Side-chain edits to a helical minibinder against a SUF system Fe-S cluster assembly protein

The starting design is a 63-residue minibinder that lays its first helix against the target, a SUF system Fe-S cluster assembly protein from Acetobacteraceae. All structures and changes in binding described here come from computation, and none has been measured in the laboratory.

Target sequence: MTSQENSVTSDADVKSSSYINEDAVIEAISEVYDPEIPVNVYDLGLIYAIDLHDDGKVVVEMSLTAPNCPSAQELPEMVKEAVETVENVKEVEVKLIWDPPWDMSRLSDAARLALNLF

Starting binder sequence: NRERRRRRRKMRILKMLARAMEMLLEKMYEVYENEGGEERERKLRALMEQFLEVYRKFMRVLQ

Predicted structure:
Amino acid sequence: MTSQENSVTSDADVKSSSYINEDAVIEAISEVYDPEIPVNVYDLGLIYAIDLHDDGKVVVEMSLTAPNCPSAQELPEMVKEAVETVENVKEVEVKLIWDPPWDMSRLSDAARLALNLF
Amino acid sequence: NRERRRRRRKMRILKMLARAMEMLLEKMYEVYENEGGEERERKLRALMEQFLEVYRKFMRVLQ
Repeated sequence: MTSQENSVTSDADVKSSSYINEDAVIEAISEVYDPEIPVNVYDLGLIYAIDLHDDGKVVVEMSLTAPNCPSAQELPEMVKEAVETVENVKEVEVKLIWDPPWDMSRLSDAARLALNLF
Repeated sequence: NRERRRRRRKMRILKMLARAMEMLLEKMYEVYENEGGEERERKLRALMEQFLEVYRKFMRVLQ
């Protein structure tokens, strides 16, 4: 027999059939843009944590650039909806976190290049 | 692997630059419709120069 098998039998099979791909979650979040600046919420550094649960739940902890910006208040729902499109995701909870407060040091190198912020 | 991460980062940069160009075009349209005279010409020239700068960045990243 020339076939190969994964050694982690039942656990590997279950994880393989219901696995949430973290890269796919990040890609989905990267499609959500701030309505006022040309940077997606991932490259802005607004995503503080992504927690993938074995039961298909995803918990996203995120902040906003300012608590009083009405346009930005829609971002958590947009993130939830984006993550809900990812294969094997069954439930999404988005937690809005204010501490630590967001600041510009959280911008990715990609966002800095796009905004020309050195 | 490292090459895959670089390609995804490149695509994200290109998408953000494209979004910036779209926003500049929307601003140019608003200026054209709502301003007139020398003020309109001045604003449109400035926005066009910003658009071209973003376009040059886009083309450099695309390479």

The site combines a target loop, running from Y33 to N40, with the helices around it. Binder R12 and K15 form salt bridges with target D43 and E31, respectively, and binder I13 rests on target A110 and L113. Binder M16 sits among target Y33, P38, V39, D43, A110, A111 and A114. Farther along, binder R19, A20 and M23 all meet target P38, with R19 also reaching Y33 and M23 reaching I37. Each mutant is built on the current lead and compared with it, beginning with this design.

The first mutant is R9S. Binder R9, on the first helix, only grazes target D109 and A110. The edit is predicted to weaken binding, and the model no longer places the binder with confidence. So light a contact does not readily explain the loss. Arginine may offer a useful positive charge near the acidic D109, and serine is also a poorer helix former.

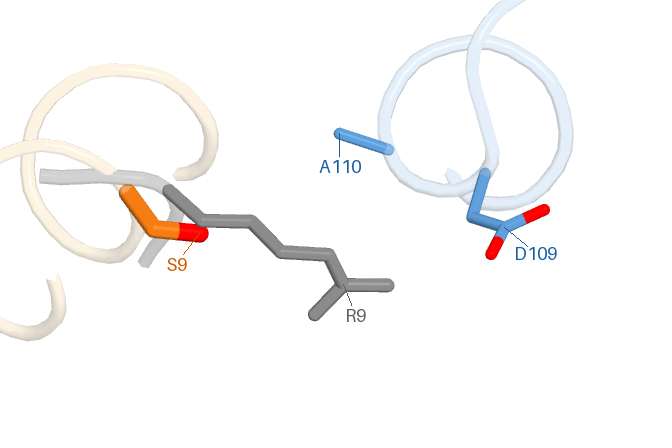
R9S beside target D109 and A110, with the old side chain in gray, the new one in orange and target residues in blue. Dashes in these pictures mark polar contacts in a single prediction; the text goes by what most predictions agree on, which may be fewer bonds.

K15R exchanges one positive side chain for another where binder K15 makes its salt bridge with target E31. The calculation finds the edit harmless but no improvement, so the lysine stays. The arginine brushes target Y33 and does not reproduce the bridge. This suggests that the specific pairing with E31 is dispensable, at least while the position keeps its charge.

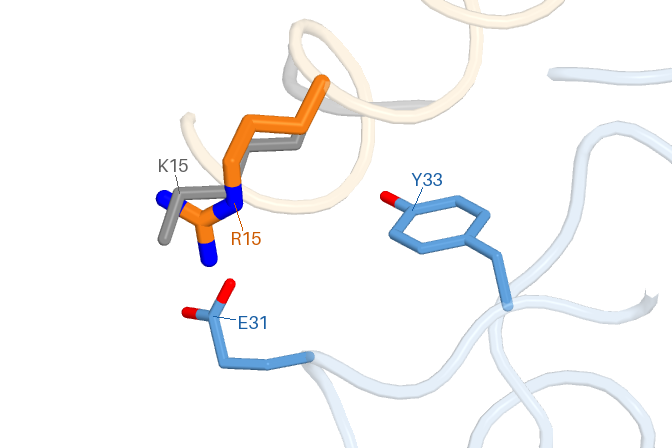
R15 overlaid on the original lysine in K15R, with target E31 and Y33.

In R8H, the residue replaced is an arginine early in the first helix that makes marginal contact with target D23. Predicted binding is essentially unchanged, and the starting design remains the current lead. The histidine has no consistent partner on the target, although binder K57, on the second helix, now settles against target L113. The arginine's glancing contact seems to contribute little.

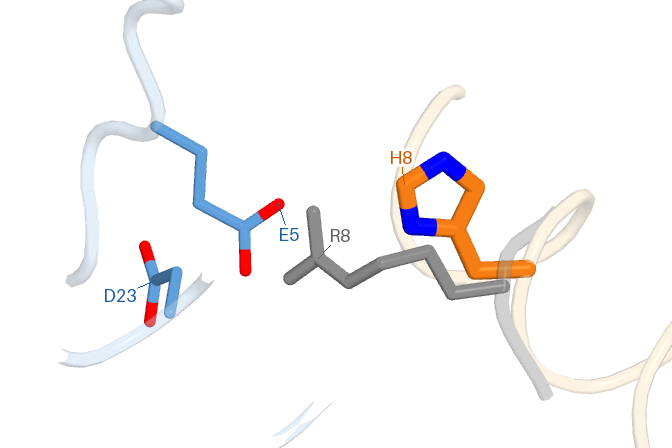
The R8H edit, shown with target E5 and D23.

K15E returns to the binder lysine that pairs with target E31 and reverses its charge. This mutant is predicted to bind more weakly, and its placement on the target becomes uncertain. Since arginine is tolerated without the bridge, the missing bridge alone is an unlikely cause. More plausibly, a glutamate here is repelled by E31 and the generally acidic surface around it.

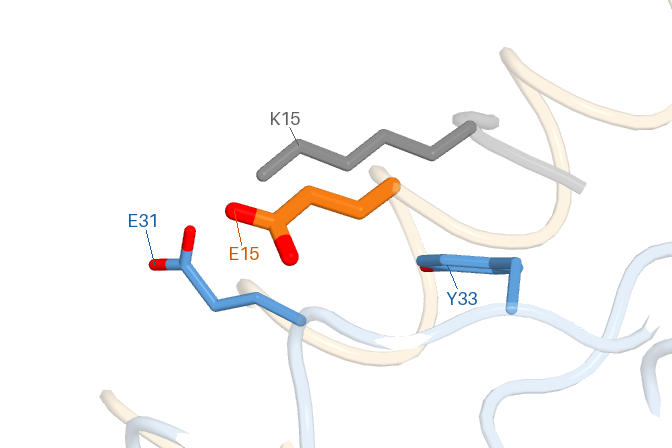
Binder position 15 in K15E, next to target E31 and Y33.

Binder R12 both lies against target D43 and forms a salt bridge with it, and the next mutant, R12H, puts a histidine there. The calculation disfavors the edit. No dependable bound arrangement emerges, so the reason has to be inferred from the old contact. Histidine is shorter and mostly uncharged at neutral pH, and probably supplies neither the reach nor the charge that suits D43.

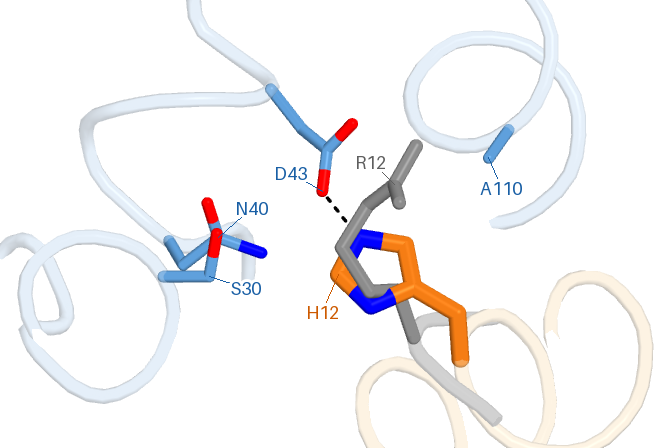
R12H with target S30, N40, D43 and A110 around it.

A20V adds two methyl groups to the binder alanine that sits against target P38. It is predicted to be harmful, and the model cannot settle on how the two proteins meet. The helix probably passes too close to the proline to leave room for a branched side chain. Valine is also less comfortable than alanine in a helix, which may add to the cost.

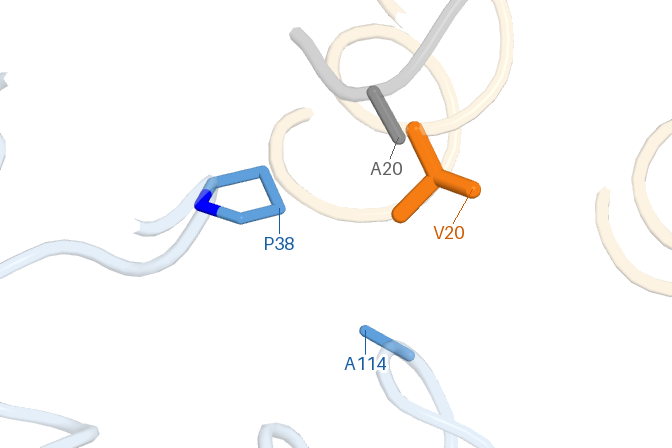
The A20V site, with target P38 and A114.

R8M revisits the binder arginine that skims target D23, this time with a flexible, uncharged side chain. The mutant is predicted to bind more tightly and becomes the current lead. The methionine lies against target E27, and binder K57 again picks up target L113. That second contact also appears with R8H, which brings no predicted gain, so the methionine's own packing is the likelier explanation. Even an acidic residue such as E27 has a short hydrocarbon stretch on which a nonpolar side chain can rest.

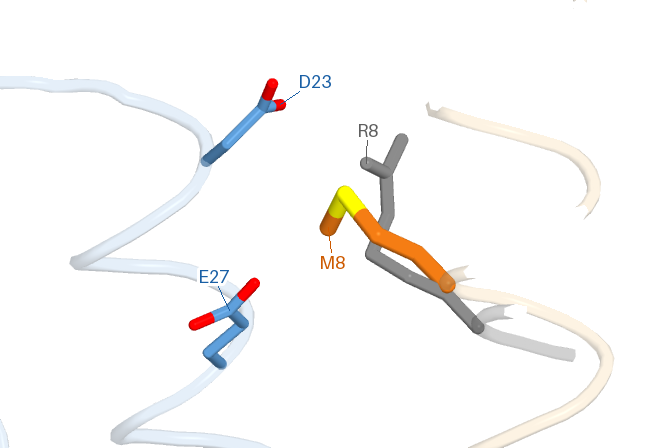
R8M alongside target D23 and E27.

With M8 in place, M16F changes the middle of the interface, where binder M16 is surrounded by target Y33, V39, D43, A110 and A111 in the current lead. The edit is predicted to weaken binding sharply, and the complex has no reliable geometry. Both side chains are hydrophobic, so shape is the probable issue. Methionine can bend to fit between the target's loop and helices, whereas a broad, rigid ring may hold the two proteins apart.

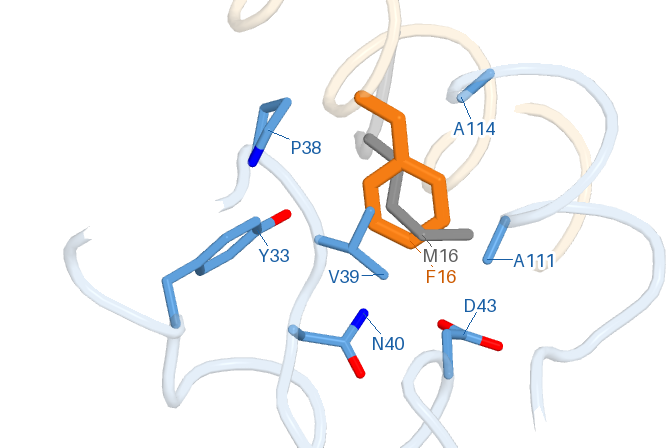
M16F amid target Y33, P38, V39, N40, D43, A111 and A114.

L17F introduces the same ring at the neighboring position, where binder L17 makes only light contact with target A114 and L117. The calculation strongly disfavors it and gives no trustworthy docking. A light contact evidently need not mean spare room. The ring may crowd the target helix or disturb the packing between the binder's own helices, and the contacts cannot distinguish these possibilities.

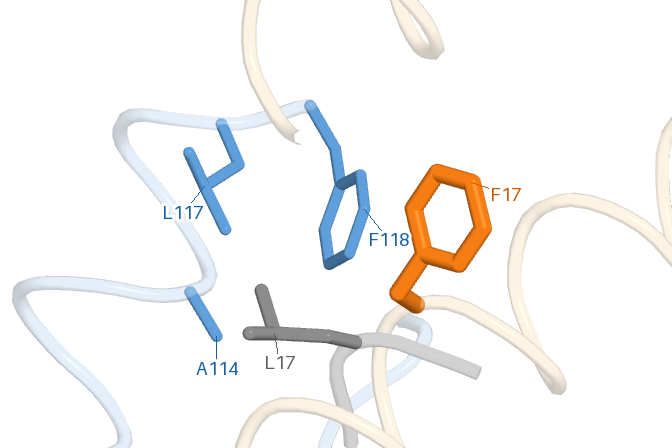
The L17F edit near target A114, L117 and F118.

Farther along the first helix, binder K27 just reaches F118, the last residue of the target sequence. K27R keeps the positive charge and changes the end of the side chain. This mutant is predicted to bind much more weakly, with no well-defined position on the target. The faint original contact does not account for so large an effect. The wider guanidinium group may fit poorly here, and charge alone is apparently not enough.

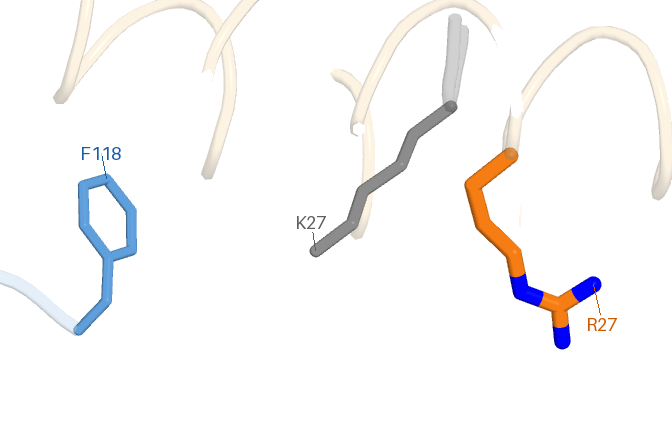
K27R and target F118.

K27M replaces the same lysine at the edge of target F118 with a side chain of similar shape but no charge. It is predicted to be harmful, though less severely than arginine, and again the bound arrangement is unresolved. Read together, the two mutants suggest that both the slender chain and the amino tip of lysine matter. The lysine stays in the current lead.

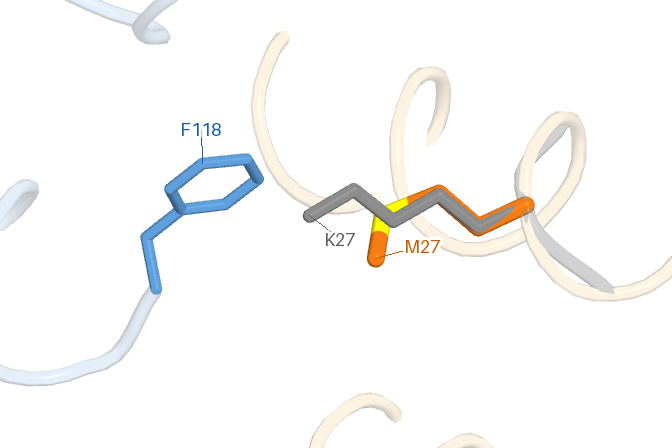
K27M laid onto the pose of the earlier design, beside target F118.

K57H moves to the second helix, where binder K57 rests on target L113 and L117 in the current lead. The calculation favors the edit, and it is carried forward with R8M. The histidine keeps the contact with L117 and gives up L113. Elsewhere, binder R12 gains packing against target S30, and binder K27 sits more firmly on target F118. A compact, largely neutral ring may suit the leucine surface better than a charged lysine, but the predicted gain could also come from a small resettling of the whole binder.

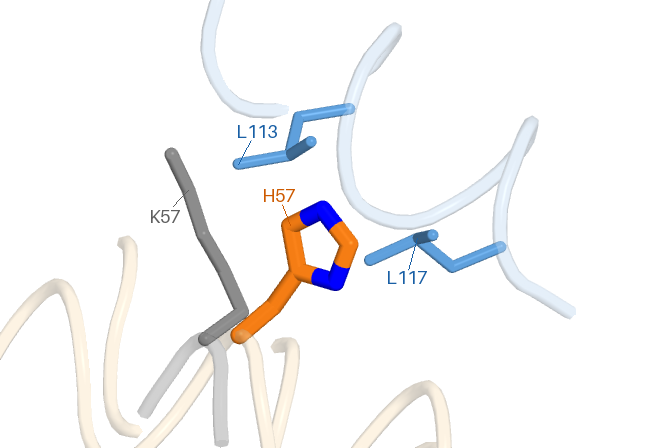
K57H facing target L113 and L117.

I13L swaps a side chain for its isomer at a first-helix position where binder I13 now contacts only target A110. The edit is predicted to strengthen binding, and it joins R8M and K57H in the current lead. The leucine touches both A110 and L113 on the target. Its branch lies one carbon farther from the backbone, which probably helps it span this nonpolar patch, and leucine is also the better helix former.

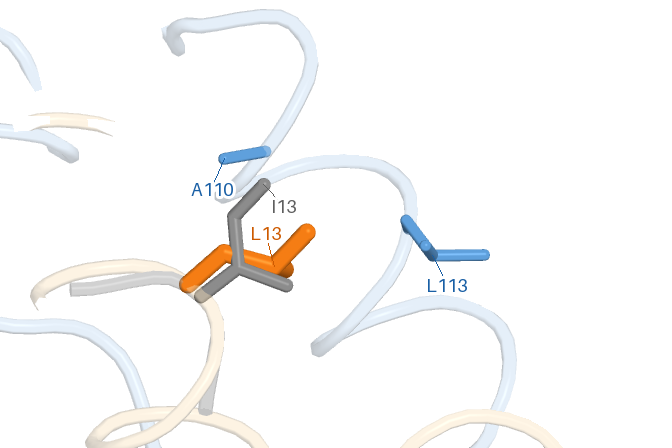
I13L against target A110 and L113.

Binder L24 leans on target F118, and L24V shortens it by one carbon. The mutant is predicted to bind more weakly than the current lead. Valine still contacts F118, so the identity of the partner does not explain the difference. The shorter side chain likely covers less of the ring, and its branching next to the backbone is less suited to a helix.

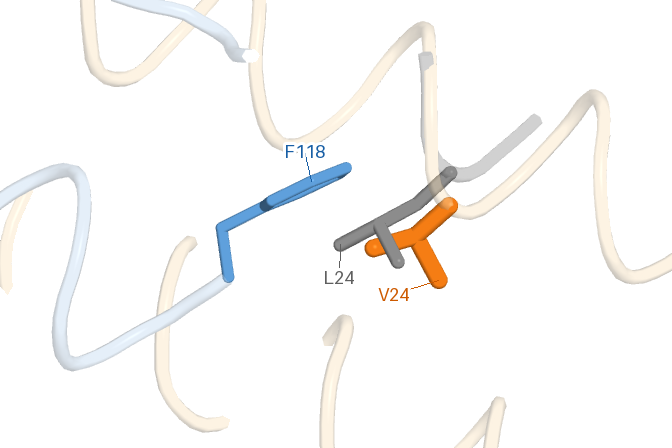
The L24V edit with target F118.

L13E places an acidic side chain where binder L13 spans target A110 and L113. The predicted effect is very harmful, and the model loses any clear placement of the binder. Glutamate would bring a charge onto a nonpolar patch, giving up water without an obvious compensating partner. Alongside the isoleucine and leucine results, this points to a position that needs a hydrophobic side chain, with shape as a finer adjustment.

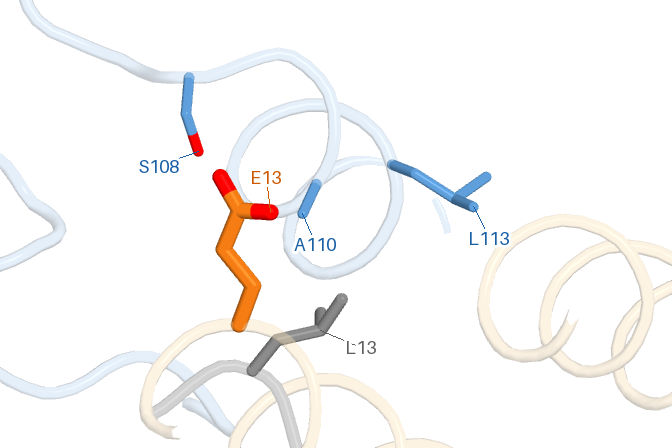
L13E shown with target S108, A110 and L113.

K27Y offers an aromatic ring in place of binder K27, which lies against target F118 in the current lead. Binding is predicted to be far weaker, and no convincing complex forms in the model, so there is no evidence of stacking between the rings. The pattern across position 27 is that the broader arginine and tyrosine fare worst, while the slender but neutral methionine also loses. A narrow space that rewards a positive tip would fit all three, although the contacts do not establish this.

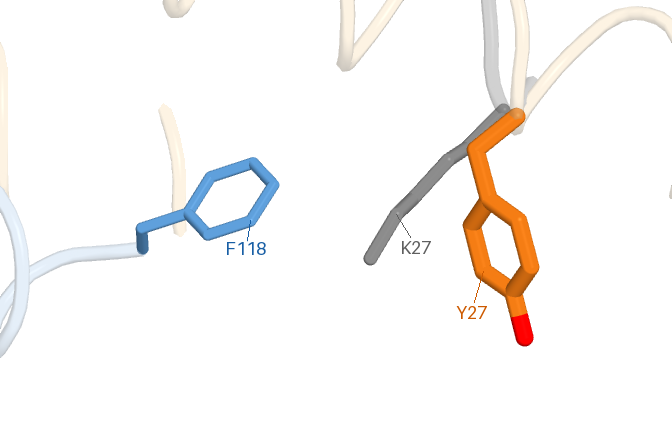
K27Y superimposed on the earlier design's pose, with target F118.

The best design overall is R8M+I13L+K57H. It is predicted to bind much more tightly than the starting design, and its interface is modelled with confidence.

Final binder sequence: NRERRRRMRKMRLLKMLARAMEMLLEKMYEVYENEGGEERERKLRALMEQFLEVYRHFMRVLQ

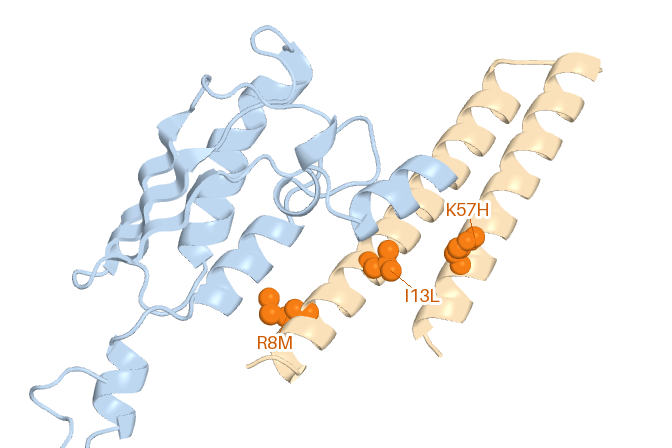
The whole final complex, with the target in pale blue, the binder in pale orange and the side chains that differ from the start as orange spheres.

In this complex, binder R4 and R5 form salt bridges with target D23, and binder M8 covers target D23 and E27. At the other end, binder M23 reaches from the target loop at E36, I37 and P38 across to F118. The second helix also takes part: binder E53, V54 and H57 gather around target L117, and binder Q50 hydrogen bonds to the backbone of target F118. Of these residues only M8 and H57 come from edits, and the individual importance of the others is untested.

For this target, the predictions favor a closely fitted hydrophobic face with positive charge along its acidic side. On the binder, that means flexible methionine at 16, leucine at 13 against target A110 and L113, leucine at 17 by target A114, small alanine at 20 over target P38, and leucine at 24 on target F118. They favor arginine at 12 for target D43, arginine over serine at 9, and either lysine or arginine at 15 near target E31. At the margins, the preferred binder residues are methionine at 8, histidine at 57 and lysine at 27, where every replacement tried is disfavored. The calculations argue against acidic residues at binder positions 13 and 15, valine at 20 and 24, and especially aromatic rings at 16, 17 and 27.